# Substitutions in a minibinder against the VWFD domain of von Willebrand factor

The surface covered by this binder is mostly an exposed face of β-sheet on the VWFD domain of dog von Willebrand factor, a blood protein involved in clotting. Methionine, valine and isoleucine side chains lie there among polar groups, with loops and a short helical turn alongside. The binder, a 78-residue miniprotein, laid its own strands across that face.

Target sequence: CVCMGSSTRHIVTFDGQNFKLTGSCSYVLFQNKEQDLEVILHNGACSPGAKETCMKSIEVKHDGLSVELHSDMQMTVNGRLVSIPYVGGDMEVNVYGTIMYEVRFNHLGHIFTFTPQNNEFQLQLSPRTFASKTYGLCGICDENGANDFILRDGTVTTDWKALIQEWTVQQLGKTCQ

Starting binder sequence: GLPPRAYSLRRRFRLGGYDVLLIIHIFAYYDDDDLVIEIKIYIFLKSRRGLILIYFDFRFEISDGKLRLLKFREKIEN

The two are predicted to dock like this:
């Protein structure tokens, strides 16, 4: 299963649904509680005052580590700047060609990429270690696109705006659109 | 119509003293009624002297049975 976000602000879910994501908030792309794994996309204005939204960072939370891949090609772990390549827990982070992050999970087998200059990400799940219940904007990896718009309570919607609202991360004292 | 799809191809090999990583991402989705296909090709060449990126970015639109190139971008970095 592969979930992908493109430079035109389209998200293609694990099982082949698509929608536009143009807001400047933070969003849960993928969550699997059995694997203690969550991926959050942090959007924001491309420049101060711009109406266009850019992908500012991708945050990968796993086993007590919060790895954040920033659009300026610097990464943090639990809020502290670290060097690339980085190895921590199951995650290995590399940068290719100064433009593409790769997070490789050595046991889980997932491969995530993020190319900030293209506003592009890709979440590739391992077929061997994948648990059946995935949640978030990327939907469920179960070969059924009809249920990819899944809400936090497990119900399914056809309304992609409701999906986006459900998986928006609420941050205290901050307003986003 | 065709369903939206995302595909990834990844290959590593050696060529002329370089370790090569080839990554191809194909992304098909609908923008309104138009099918859009994006193809991103990343070629990372690593040697003792450094790293070279060769990058191609295509975006095509299929509307009323006609194929139209919307975007082409090429980059070579050392």
């Amino acid at each position: 299963c592969v979930c992908m976000g493109s430079s035109t602000r389209h998200i293609v879910t694990f099982d082949g649904q698509n929608f536009k994501l143009t807001g400047s908030c933070s969003y849960v792309l993928f969550q699997n509680k059995e694997q203690d794994l969550e991926v959050i996309l942090h959007n924001g204005a491309c420049s101060p005052g711009a109406k266009e939204t850019c992908m500012k960072s991708i945050e990968v939370k796993h086993d007590g580590l919060s790895v954040e891949l920033h659009s300026d090609m610097q990464m943090t772990v639990n809020g502290r700047l670290v060097s690339i390549p980085y190895v921590g827990g199951d995650m290995e982070v590399n940068v290719y060609g100064t433009i593409m992050y790769e997070v490789r999970f050595n046991h889980l087998g997932h491969i995530f990429t993020f190319t900030p200059q293209n506003n592009e990400f890709q979440l590739q799940l391992s077929p061997r270690t994948f648990a059946s219940k995935t949640y978030g904007l990327c939907g469920i990896c179960d070969e059924n696109g009809a249920n990819d718009f899944i809400l936090r309570d497990g119900t399914v919607t056809t309304d992609w705006k409701a999906l986006i609202q459900e998986w928006t991360v609420q941050q205290l004292g901050k307003t986003c659109q | 119509g065709l369903p939206p799809r995302a595909y990834s191809l990844r290959r590593r090999f050696r060529l002329g003293g370089y370790d090569v990583l080839l990554i191809i991402h194909i992304f098909a989705y609908y923008d309104d009624d138009d099918l859009v296909i994006e193809i991103k090709i990343y070629i990372f060449l690593k040697s003792r002297r450094g790293l070279i990126l060769i990058y191609f970015d295509f975006r095509f639109e299929i509307s009323d049975g006609k194929l139209r190139l919307l975007k082409f971008r090429e980059k070579i970095e050392n």

All structures and outcomes below were computed with a structural model, so they are plausible predictions that no experiment has checked. Each mutant carried one substitution and was compared with the working design, meaning the best design up to that point.

## 1. L21V

L21, on the binder's second strand, rested against target Y96. With valine in its place, the mutant came out level in the prediction, and leucine stayed.

The shorter side chain still reached Y96, so either aliphatic residue seemed adequate beside that ring. A hydrogen bond from binder H25 to target Q122 disappeared at no evident cost.

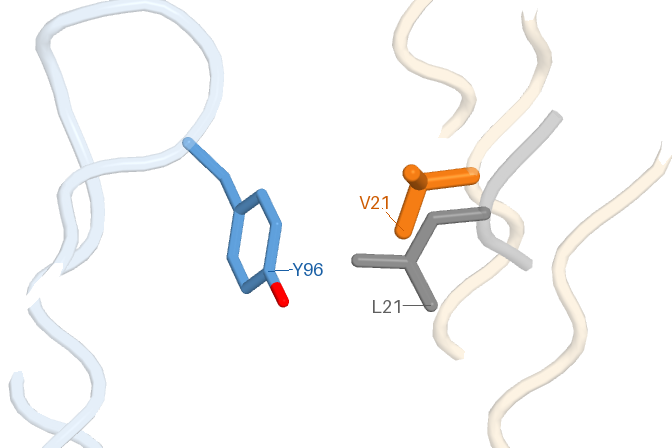
L21V beside target Y96, with the old side chain in gray, the new one in orange and the target in blue. These views use one predicted model apiece and draw its polar contacts as dashes; the text follows the consensus of the predictions, so the two can differ.

## 2. K71S

K71 sat on the binder's fifth strand and had no lasting contact with the target. Serine left the prediction essentially unchanged and was not adopted.

It found no partner either. Length and charge probably mattered little at a position that stayed clear of the interface.

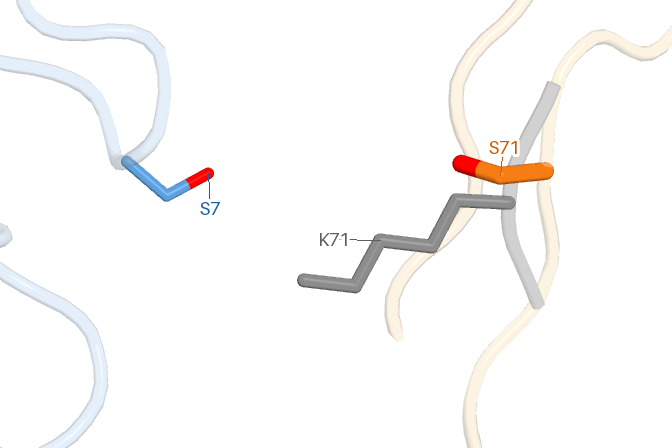
K71S, shown with target S7.

## 3. K75L

Farther along the fifth strand, binder K75 only grazed target Q117. The leucine mutant came out neither ahead nor behind, so the working design kept its lysine.

Leucine brushed Q117 just as lightly. Nearby, binder Y55 settled against target N118 and binder R73 formed a hydrogen bond to the same asparagine, but these additions brought no clear benefit.

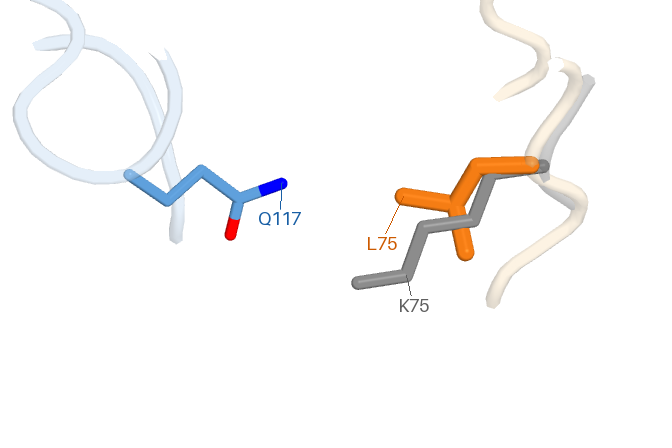
K75L, shown with target Q117.

## 4. Y30H

Y30, on the binder's second strand, made a backbone hydrogen bond with target N18. Histidine came out about even with tyrosine and was not carried forward.

The bond survived the substitution. A main-chain interaction depends little on which ring is attached, which likely explained the tolerance.

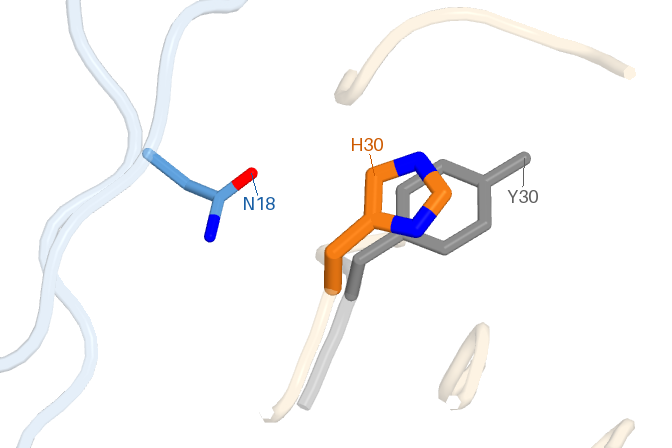
Y30H, shown with target N18.

## 5. D31N

The next binder residue, D31, lay against target H10. Exchanging its carboxylate for an amide made no real difference to the prediction, and aspartate remained.

Asparagine, which has nearly the same shape, kept the H10 contact, and binder Y55 again leaned on target N118. The negative charge at position 31 appeared dispensable.

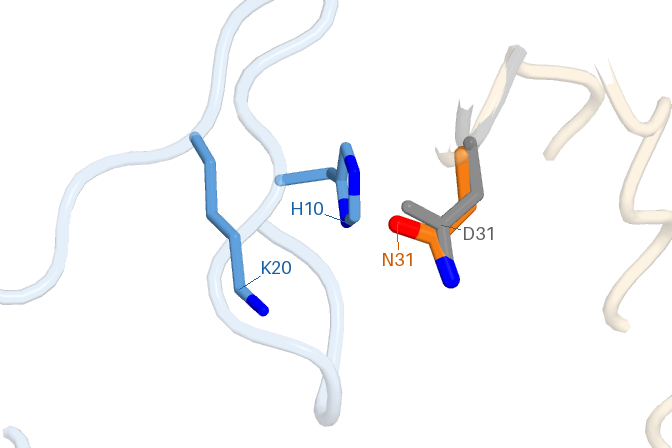
D31N, shown with target H10 and K20.

## 6. E38S

From the binder's third strand, E38 hydrogen-bonded to T8 in a target loop. The serine mutant finished on a par with the working design, which stayed as it was.

Serine made no steady contact, presumably being too short to span the gap. An exposed hydrogen bond competes with water, and this one may have been worth little on balance.

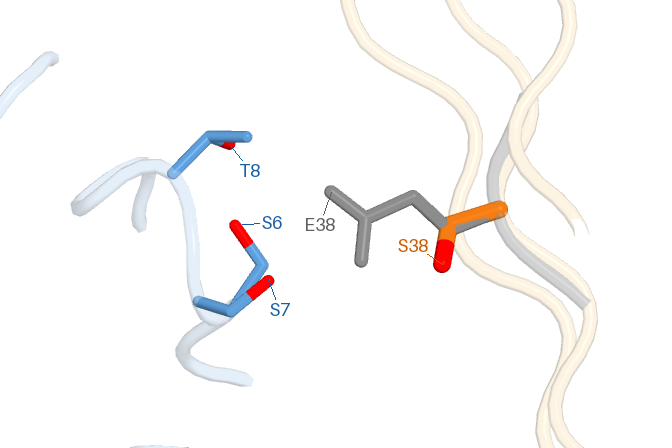
E38S, shown with target S6, S7 and T8.

## 7. L51E

L51, on the binder's fourth strand, sat against G97 in a target loop. Glutamate came out ahead in the prediction, and this mutant became the working design.

The new side chain only skimmed G97, while elsewhere binder R73 gained a hydrogen bond to target N118. That bond had also appeared with K75L, to no advantage, so the contacts did not readily explain the gain. Possibly a branched, hydrophobic leucine was poorly suited to this spot beside the loop.

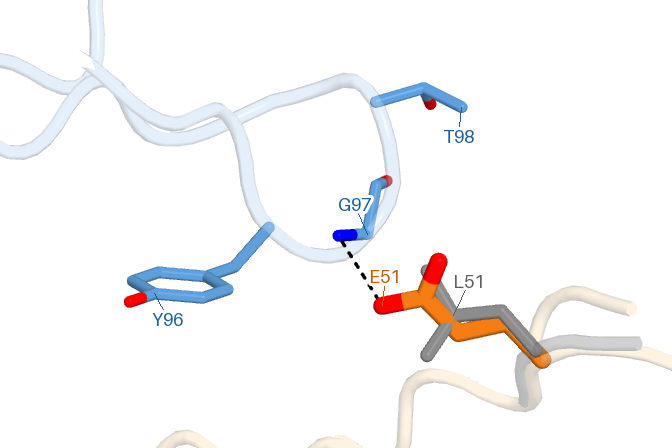
L51E, shown with target Y96, G97 and T98.

## 8. P4H

P4, in the loop before the binder's first strand, lay across target G16, Q17 and N18. Replacing it with histidine gave a roughly equal result, and proline was retained.

Histidine had no stable hold on the target, and binder F27 also lost touch with target G5. That these losses went unpenalized suggested that the proline contact was not a major support of the interface.

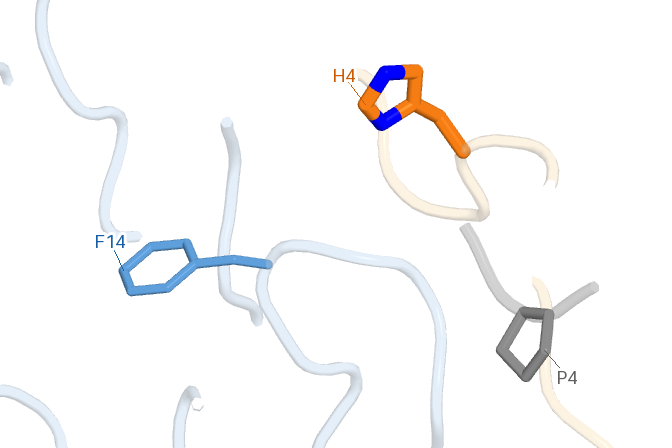
P4H, shown with target F14 and with the old binder laid onto the new pose.

## 9. F27M

F27 projected from the binder's second strand onto target M4, G5, S6 and V12. The methionine mutant came out far ahead in the prediction and took over as the working design.

Methionine covered the same residues and also touched target H10. Other parts of the sheet made new contacts: binder Y29 met target V12, and binder H25 and Y42 both pressed against target E120. The hydrogen bonds from binder H25 to target Q122 and from binder R73 to target N118 were lost. A flexible hydrophobic chain probably fitted this patch better than a rigid ring, allowing the neighboring side chains to seat more closely.

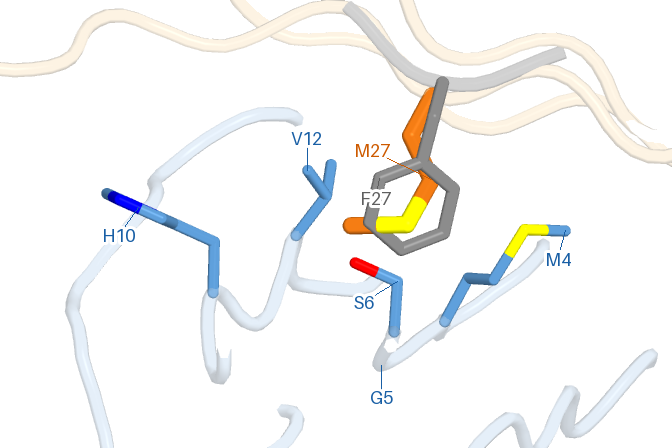
F27M, shown with target M4, G5, S6, H10 and V12.

## 10. E51M

Binder E51 was in only glancing contact with target G97. Methionine came out level with it, so glutamate stayed.

Methionine touched G97 just as faintly. Binder P4 lost contact with target Q17, and binder R10 lost a hydrogen bond to target Y96. Since an uncharged side chain did as well as glutamate, the earlier gain was unlikely to have come from charge. Both residues are slimmer than leucine near the backbone, which may have been what counted.

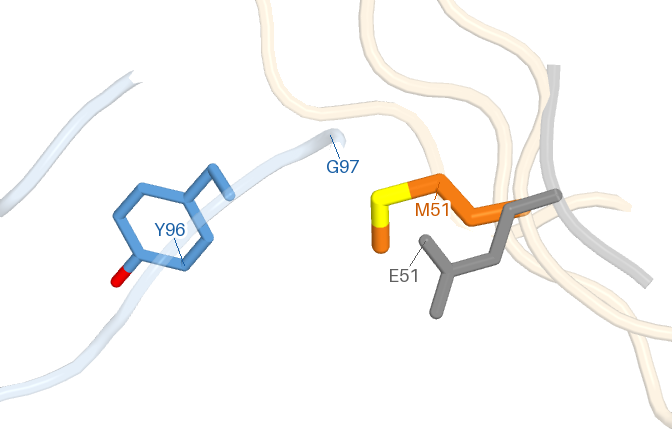
E51M, shown with target Y96 and G97.

## 11. A6V

A6, on the binder's first strand, tucked its methyl group among target V2, M4 and V12. Valine put the mutant behind in the prediction, and alanine was kept.

Valine touched the same hydrophobic residues, but the surrounding contacts shifted. Binder P4 reached target V12 and binder M27 reached target I11, while binder H25 regained its hydrogen bond to target Q122 and no longer lay snugly against target E120. Alanine had probably filled the available space already, so that a β-branched residue disturbed the way the two sheets met.

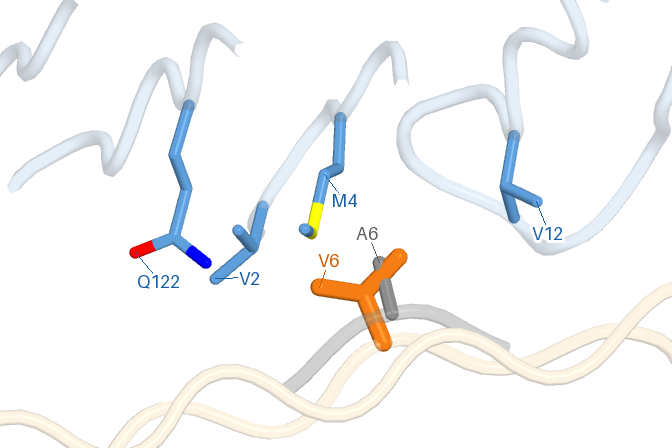
A6V, shown with target V2, M4, V12 and Q122.

## 12. D57E

D57, on the binder's fourth strand, made no persistent contact with the target. Lengthening it to glutamate brought the mutant out ahead, and the substitution joined the working design.

E57 itself only brushed target S7, but binder R59 now hydrogen-bonded to that serine, and binder R73 recovered its bond to target N118. With the charge unchanged, the benefit may have been indirect, the longer acid helping to position a nearby arginine toward the target.

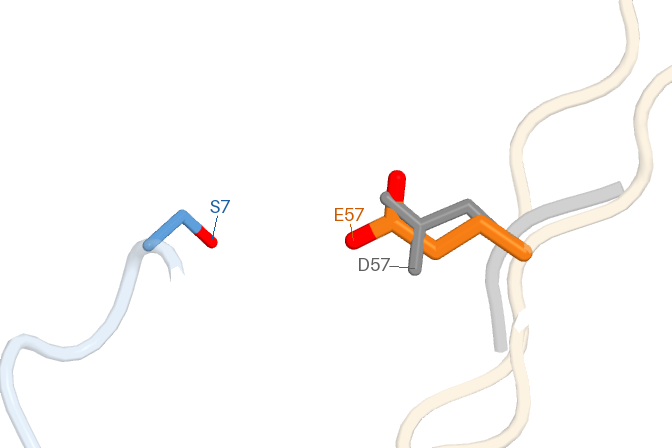
D57E, shown with target S7.

## 13. M27N

In the working design, binder M27 lay over target M4, G5, S6 and V12. With asparagine there, the mutant fell far behind in the prediction and was set aside.

Asparagine held on to M4 alone. Binder E38 also lost its hydrogen bonds to target S6 and T8, and binder S8 lost its backbone bond with target Q124. A short polar amide likely left the patch underfilled and was costly to bury. Taken with the phenylalanine result, this suggested a site that needed reach, hydrophobicity and flexibility together.

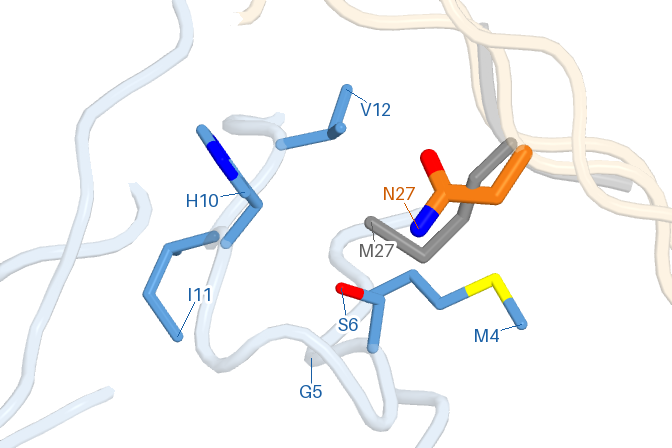
M27N, shown with target M4, G5, S6, H10, I11 and V12.

## 14. H25Q

H25, on the binder's second strand, nestled among target M4, E120 and Q122 and hydrogen-bonded to E120. The glutamine mutant came out behind, leaving histidine in place.

Glutamine touched only M4. The backbone bond between binder S8 and target Q124 was lost, as was the contact of binder Y42 with target T115, although binder R12 gained a hydrogen bond to target Y96. The flat imidazole apparently supplied both a packing surface and a well-aimed donor for E120, which the more mobile amide did not reproduce.

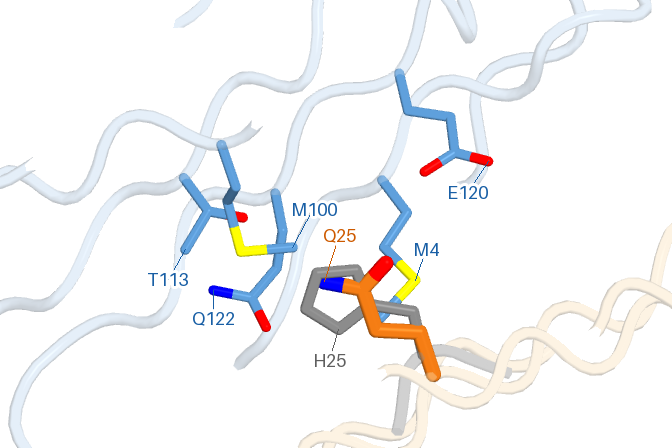
H25Q, shown with target M4, M100, T113, E120 and Q122.

## 15. R10S

R10, on the binder's first strand, formed a salt bridge with target E102 and a hydrogen bond to target Y96, while lying close to the positive charge of target R104. Cutting it back to serine left the prediction about where it had been, and arginine stayed.

Serine made no regular contact. Binder R12 picked up a hydrogen bond to Y96, and binder S8 lost its bond to target Q122. Relief from the repulsion with R104, together with R12 standing in at Y96, may have offset the missing salt bridge.

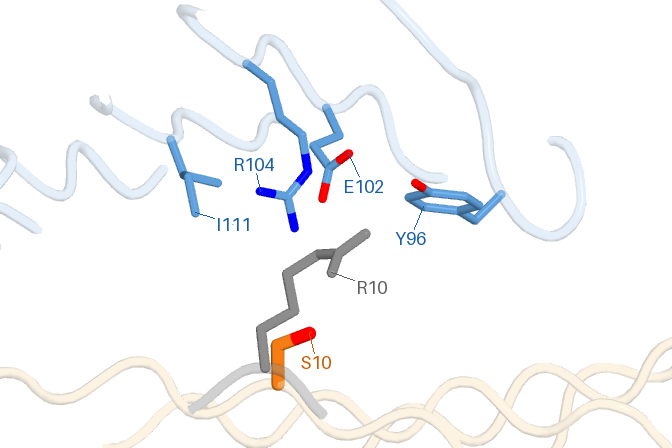
R10S, shown with target Y96, E102, R104 and I111.

## 16. S8T

Binder S8, also on the first strand, hydrogen-bonded to target Q122 and made a backbone bond with target Q124. Threonine came out even in the prediction and was not taken up.

It rested against Q124 without either hydrogen bond. The added methyl group may have compensated through packing, or the bonds may have contributed little in the first place.

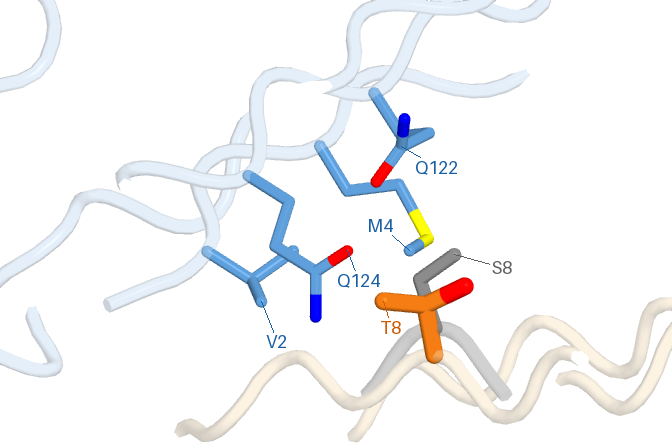
S8T, shown with target V2, M4, Q122 and Q124.

## What this target wants from a binder

The best design combined L51E, F27M and D57E. It came out far ahead of the start in the prediction, and its interface was modelled with confidence.

Final binder sequence: GLPPRAYSLRRRFRLGGYDVLLIIHIMAYYDDDDLVIEIKIYIFLKSRRGEILIYFEFRFEISDGKLRLLKFREKIEN

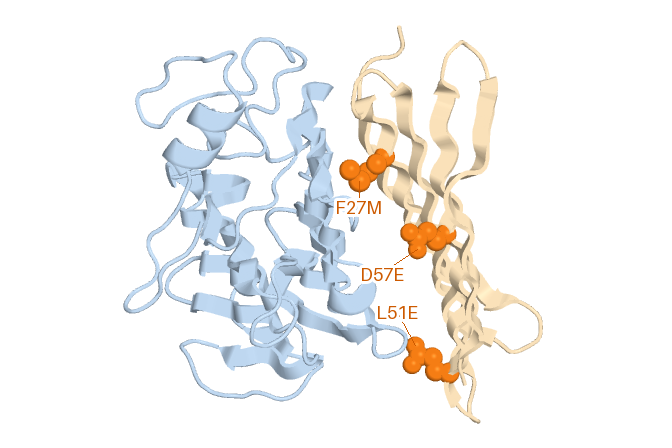
The whole final complex, with the target in pale blue, the binder in pale orange and the side chains changed by F27M, L51E and D57E as orange spheres.

The predictions were most demanding around target M4, where binder positions 6, 25 and 27 converged. They favored a small alanine at 6 against target V2, M4 and V12, a histidine at 25 that could pack and hydrogen-bond to target E120, and above all a flexible, hydrophobic methionine at 27 over target M4, G5, S6 and V12. Binder I23, Y42, F44 and L53 covered another patch around target Y96, I99 and M100, but were never varied, so their importance remained untested.

Toward the edges, the predictions favored glutamate or methionine over leucine at binder position 51, and glutamate over aspartate at 57. They were indifferent to the single substitutions tried at 4, 8, 10, 21, 30, 31, 38, 71 and 75, even where a hydrogen bond or salt bridge was lost. The choices they argued against lay mainly in the closely fitted center: a bulkier, branched valine at 6, glutamine in place of the ring at 25, and either a rigid phenylalanine or a short, polar asparagine at 27.